The starting design is an 88-residue minibinder that lies against an ANTAR domain-containing protein from Leptolyngbya sp. FACHB-36. All structures and binding effects here are computed, and none is measured.

Target sequence: MAQAPASTTTASVRSESSLPPTDLVFLALQGRLRSQGIPSAAALIEAHHEGRVSSRMIVEAAVKANRLSAETLNDPTYLRLIDATFSTLKSNSR

Starting design: MEISLEEIEKEIEEIIKEIEDVDEYVYPANSLLELVRYFKKSEDPKPKIKYLYYWVKGVVEELKRLGYEKQYKLYIKLFRLIERFLSS

On the binder's second helix, Glu34, Leu35, Tyr38 and Phe39 meet a largely nonpolar patch of the target: Leu29, Ala41, Ala42, Ile45 and Leu89. On its third helix, Tyr51 and Leu52 cover target Phe26, and Trp55 hydrogen-bonds to target Gln30. Binder Glu43 and Lys48 lie near the target's C-terminal tail. Each replacement is made in the binder, on the best design so far.

## Trial 1: Position 35

True or false: Leu35→Trp weakens predicted binding? True. Leucine nestles against target Leu29 and Ala41, whereas the variant cannot be placed reliably. Tryptophan may be too bulky here.

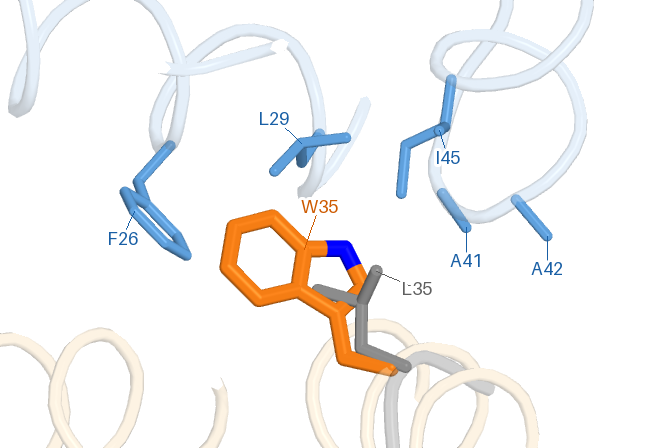
Leu35→Trp overlaid on the earlier pose near target Leu29 and Ala41, with the old side chain gray, the new one orange and target residues blue. These views use one predicted model apiece and draw its polar contacts as dashes; the description keeps to bonds found in a majority of the models.

## Trial 2: Position 31

How does Ser31→Thr affect predicted binding? Unfavourably. Serine only grazes target Leu29 and Gln30, and with threonine the pose is uncertain. A branch so near the backbone may fit poorly.

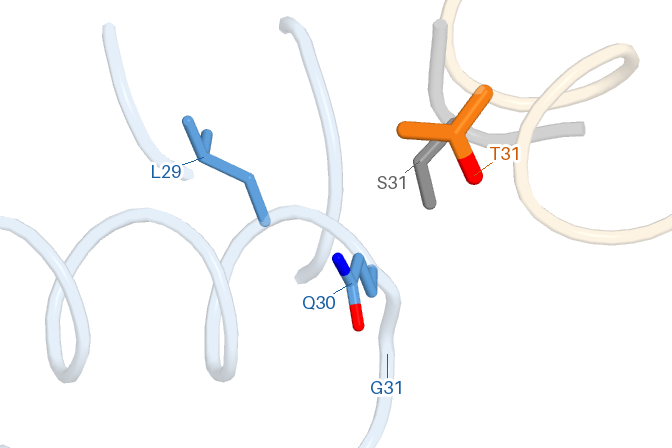
Ser31→Thr beside target Leu29, Gln30 and Gly31.

## Trial 3: Position 38

Does Tyr38→Leu reduce the binder's modelled hold? Yes, the hold is reduced. Tyrosine covers target Ala42 and Ile45 and hydrogen-bonds to Glu46. The variant has no dependable placement, perhaps because leucine lacks both the ring and the hydroxyl.

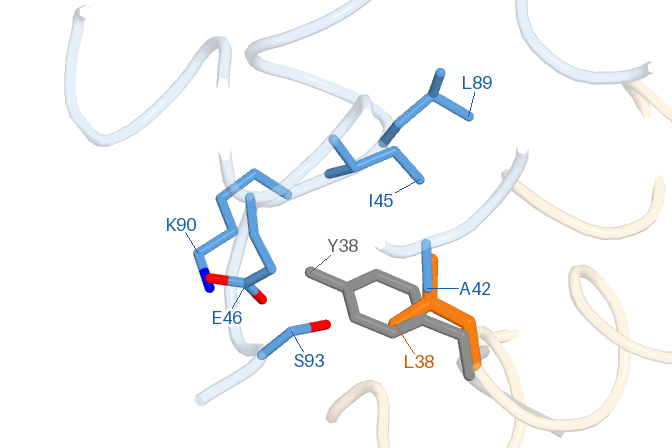
Tyr38→Leu overlaid on the earlier pose near target Ala42, Ile45 and Glu46.

## Trial 4: Positions 35 and 55

Is Leu35→Tyr with Trp55→Asn an improvement? No, it is a predicted step backward, with an unsettled pose. The pair alters contacts with target Leu29, Ala41 and Gln30 at once, so neither replacement alone can be blamed.

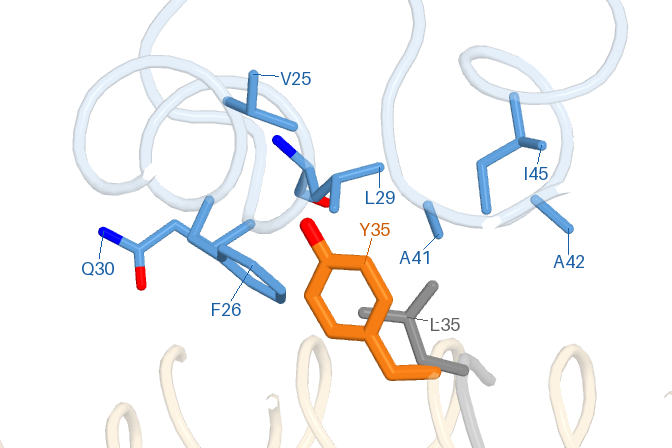
Leu35→Tyr overlaid on the earlier pose near target Leu29, Ala41 and Ile45.

## Trial 5: Position 51

Does Tyr51→Glu compromise recognition of the target? Yes, according to the prediction. Tyrosine rests on target Phe26, Thr85 and Thr88, while the variant finds no clear position. Burying a charge on this uncharged surface is probably costly.

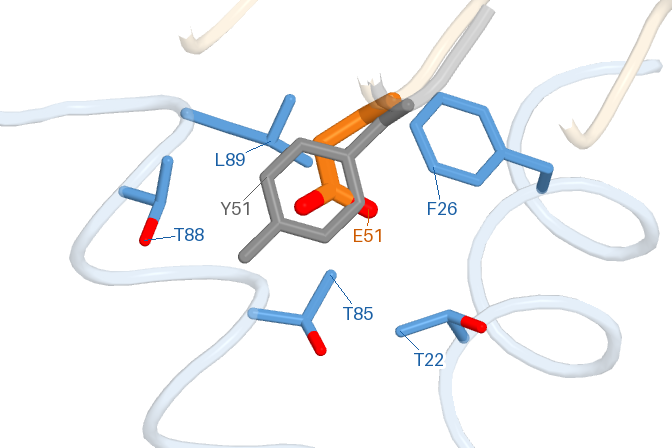
Tyr51→Glu beside target Phe26, Thr85 and Thr88.

## Trial 6: Positions 24 and 39

True or false: Glu24→Asp with Phe39→Ile is predicted to bind less tightly? True, and the pose is doubtful. Glu24 only brushes target Arg32, while Phe39 leans on Leu89. Losing the ring is a plausible cause, but the two effects cannot be separated.

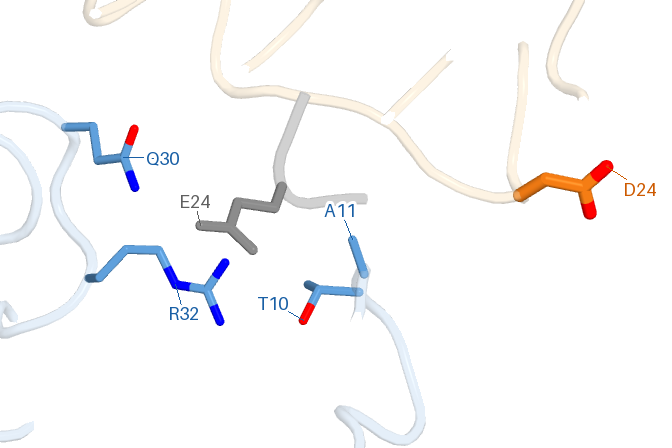
Glu24→Asp overlaid on the earlier pose near target Gln30 and Arg32.

## Trial 7: Position 48

What does Lys48→Asp do to computed binding? Binding suffers, and no trustworthy pose emerges. Lysine lies along target Leu89 and hydrogen-bonds to the backbone of Ser91. Aspartate is shorter and cannot donate that bond, which may explain the loss.

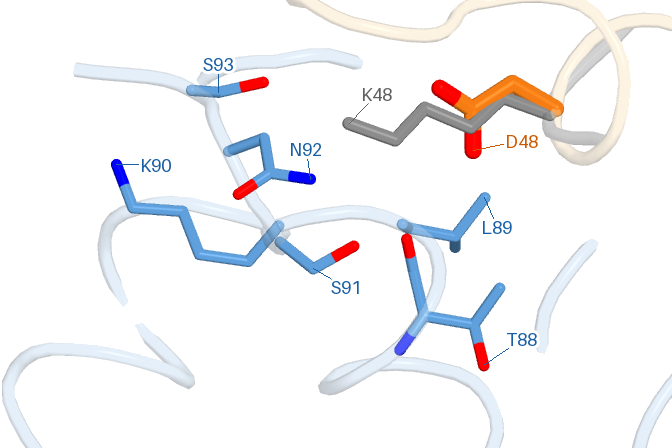
Lys48→Asp overlaid on the earlier pose near target Leu89 and Ser91.

## Trial 8: Position 62

Does Glu62→Arg loosen the predicted hold? Yes. Glu62 has no lasting contact with the target in this design, and the variant's position is unclear, so the contacts offer no explanation.

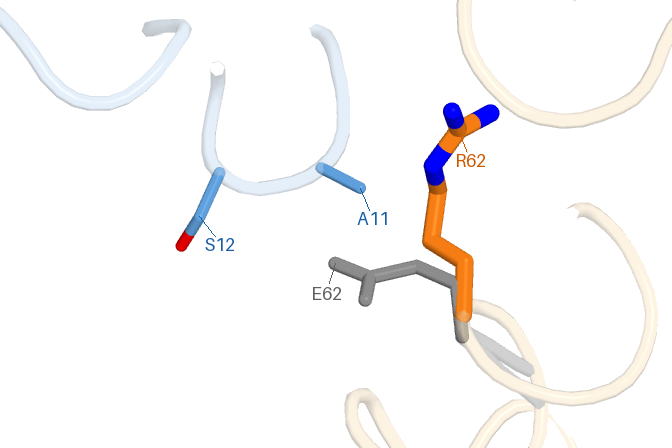
Glu62→Arg overlaid on the earlier pose near target Ala11 and Ser12.

## Trial 9: Positions 35 and 48

Is Leu35→Met with Lys48→Arg an improvement? No, predicted binding falls and the placement is unreliable. Both replacements keep the general chemistry, so shape may matter at target Leu29 and Ala41, at Leu89 and Ser91, or at both sites.

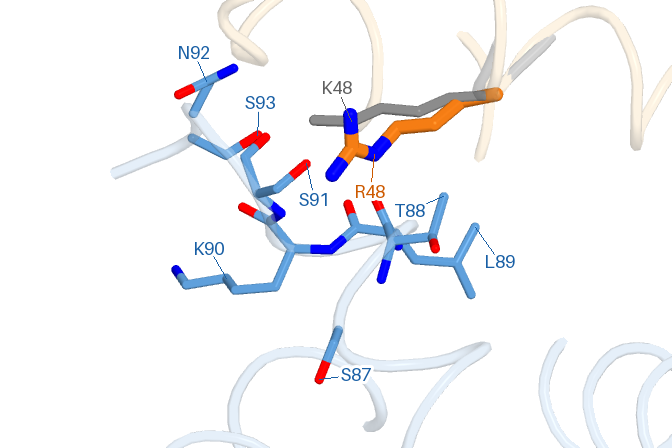
Lys48→Arg overlaid on the earlier pose near target Leu89, Ser91 and Ser93.

## Trial 10: Position 24

Does Glu24→Gln compromise recognition? No, predicted recognition is about the same, although the pose is uncertain. Glu24 only skims target Arg32, so its charge seems to contribute little in this design. The replacement is not kept.

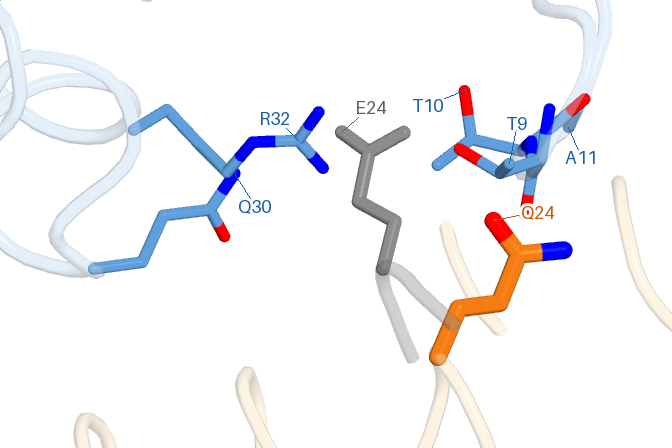
Glu24→Gln overlaid on the earlier pose near target Gln30 and Arg32.

## Trial 11: Position 48

True or false: Lys48→Phe lowers predicted affinity? True, and the variant cannot be positioned with certainty. A ring might cover target Leu89 but, like aspartate, it has no hydrogen bond to donate to the Ser91 backbone.

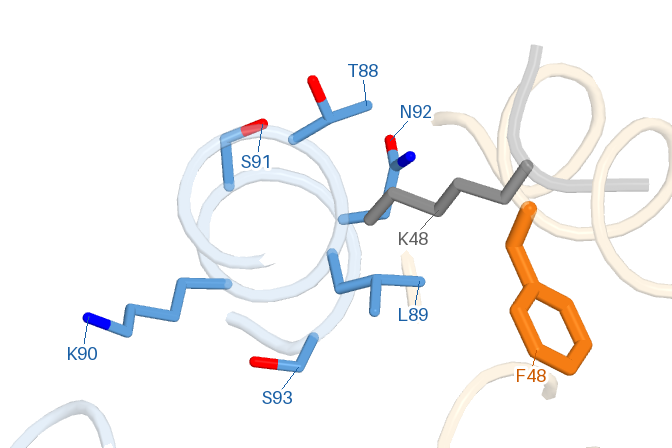
Lys48→Phe beside target Leu89 and Ser91.

## Trial 12: Positions 38 and 51

What is the effect of Tyr38→Asn with Tyr51→Val? It is unfavourable for modelled binding and leaves the pose unresolved. Smaller side chains replace the rings over target Ile45 and Phe26. Lost coverage is a likely cause, though each replacement's share is unknown.

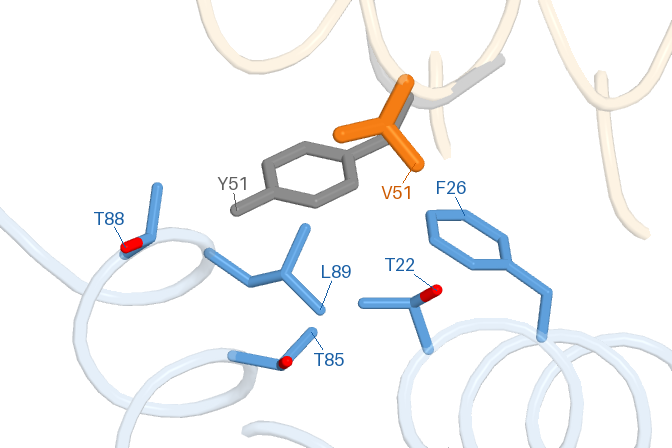
Tyr51→Val overlaid on the earlier pose near target Phe26, Thr85 and Thr88.

## Trial 13: Position 39

Does Phe39→Met reduce the expected hold? Yes, and the docking is ambiguous. Methionine is nonpolar too, but its flexible chain may cover target Leu89 less well than a flat ring does.

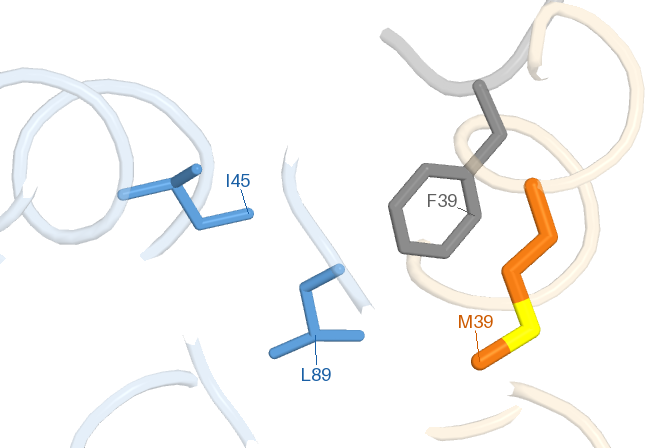
Phe39→Met beside target Ile45 and Leu89.

## Trial 14: Position 31

Is Ser31→Asn an improvement? Yes, predicted binding improves. Where serine made only glancing contact, asparagine hydrogen-bonds to target Ser40 and the backbone of Gln30, and rests against Ala41. Binder Trp55 also gains contact with target Leu29. The amide seems to reach partners that the shorter serine and threonine cannot. Asn31 is carried forward.

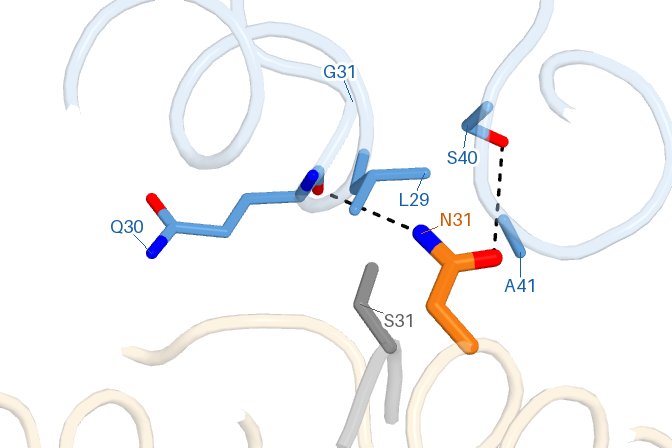
Ser31→Asn beside target Gln30, Ser40 and Ala41.

## Trial 15: Position 28

Does Pro28→Ile compromise recognition? No, predicted recognition improves greatly. Proline scarcely reaches target Gln30, whereas isoleucine presses against it. Binder Tyr27 now meets target Gly31, binder Tyr54 meets Phe26, and binder Glu62 forms a salt bridge with Arg32. Removing a proline from the helix may help this whole region settle against the target. Ile28 is kept.

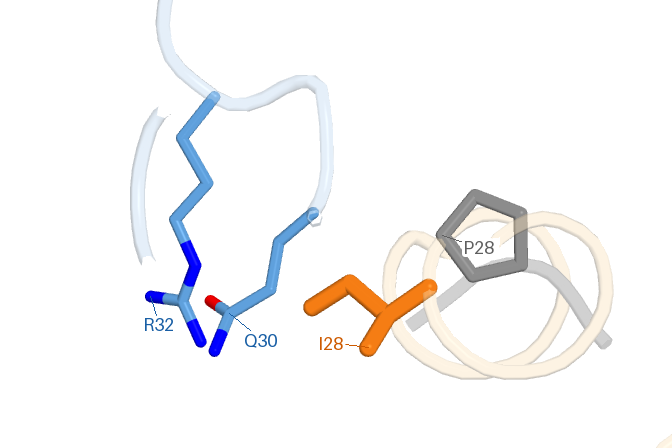
Pro28→Ile beside target Gln30 and Arg32.

## Trial 16: Positions 44 and 55

True or false: Asp44→Asn with Trp55→Ser binds less tightly? False; it is predicted to bind more tightly. Loop position 44 makes no persistent target contact before or after. Tryptophan lay against target Phe26, Leu29 and Gln30; serine keeps Phe26 and hydrogen-bonds to Gln30.

Meanwhile, binder Glu43 loses its backbone hydrogen bond to target Asn92, and binder Lys48 its bond to Ser93. The contacts do not clearly explain the gain, and neither replacement can take sole credit. Both are carried forward.

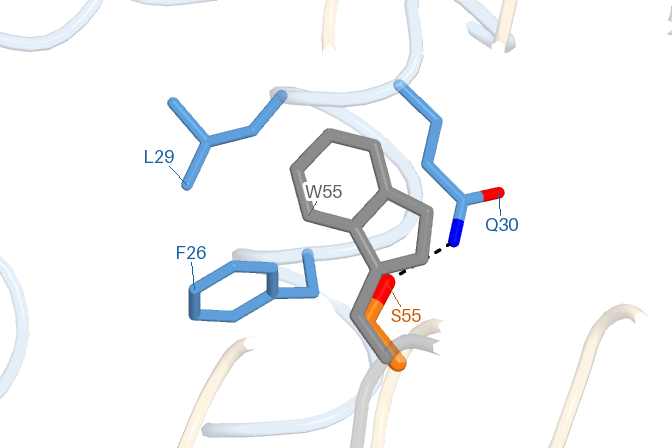
Trp55→Ser beside target Phe26, Leu29 and Gln30.

## Trial 17: Position 59

How does Val59→Leu affect computed binding? Favourably. Valine sits at the fringe of target Gln30 and Arg32, while leucine makes firm contact with Gln30. Its extra length probably closes a gap. Leu59 is kept.

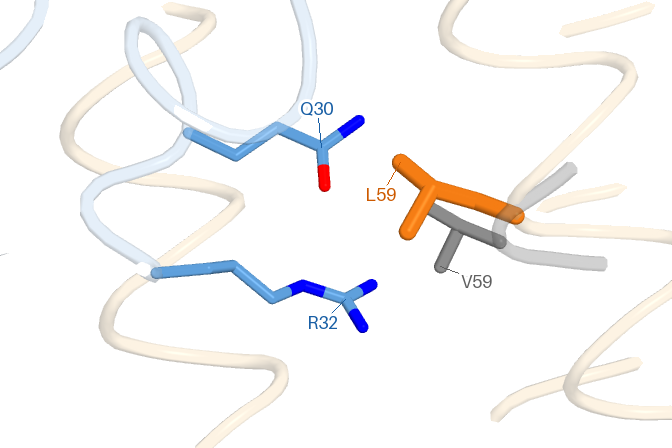
Val59→Leu beside target Gln30 and Arg32.

## Trial 18: Position 51

Does Tyr51→Met reduce the predicted hold? No, it is roughly unchanged. Methionine keeps target Phe26, Thr88 and Leu89 but gives up Thr22 and Thr85, while binder Leu52 gains contact with Phe26. A long, uncharged side chain appears sufficient here. Tyr51 stays.

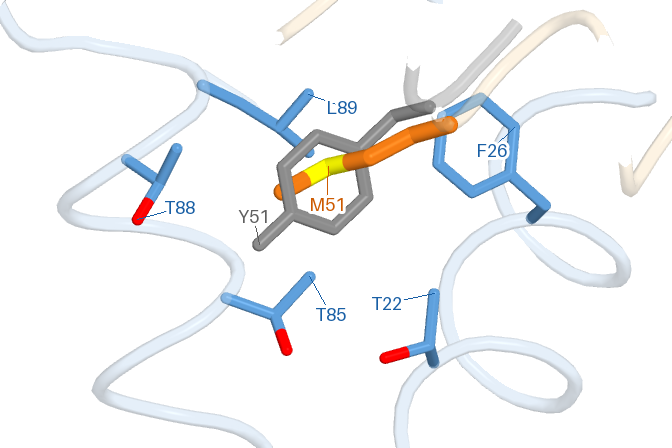
Tyr51→Met beside target Thr22, Phe26, Thr85, Thr88 and Leu89.

## Trial 19: Positions 35 and 39

Is Leu35→Ile with Phe39→Gln an improvement? No, it is a large predicted step backward, with no credible pose. Isoleucine changes the shape facing target Leu29 and Ala41, and glutamine puts a polar group by Leu89. Either or both could be responsible.

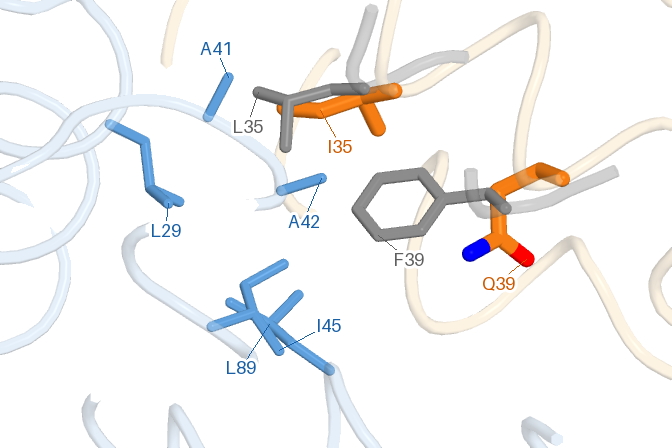
Leu35→Ile and Phe39→Gln overlaid on the earlier pose near target Leu29, Ala41 and Leu89.

## What this target wants

The best design overall comes from trial 17 and carries Pro28→Ile, Ser31→Asn, Asp44→Asn, Trp55→Ser and Val59→Leu. It is predicted to bind far better than the starting design, with a confidently modelled interface.

Final design: MEISLEEIEKEIEEIIKEIEDVDEYVYIANNLLELVRYFKKSENPKPKIKYLYYSVKGLVEELKRLGYEKQYKLYIKLFRLIERFLSS

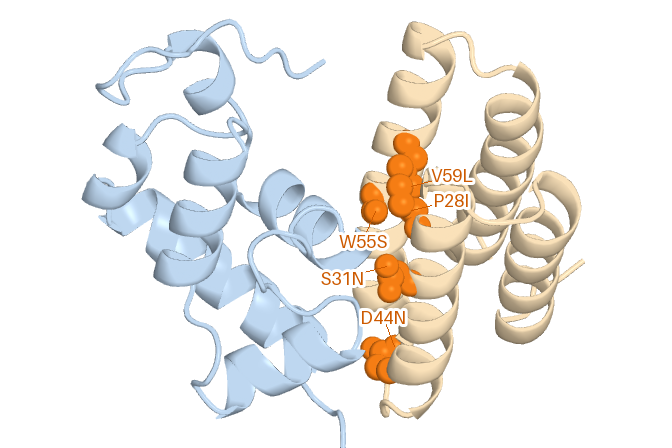
The final complex, with the target pale blue, the binder pale orange and side chains that differ from the start as orange spheres.

The predictions favor a nonpolar core: binder Leu35 against target Leu29 and Ala41, Phe39 against Leu89, and Tyr38 over Ala42 and Ile45 with a hydrogen bond to Glu46. Position 51 suits a long, uncharged side chain over target Phe26, either tyrosine or methionine.

They also favor surrounding target Gln30, with nonpolar contact from binder Ile28 and Leu59 and hydrogen bonds from Asn31 and Ser55, though Ser55 is tested only alongside Asn44. At the edges of the final model, binder Glu24 and Glu62 form salt bridges with target Arg34 and Arg32. Binder Glu43 and Lys48 hold the target's tail, with their bonds to Asn92 and Ser93 present again.

The predictions argue against proline at binder position 28, threonine at 31, tryptophan at 35, glutamate at 51 and arginine at 62, and against giving up Lys48 or the rings at 38 and 39. The replacements that lower predicted binding all leave the pose uncertain, so these warnings are firmer than the structural reasons offered for them.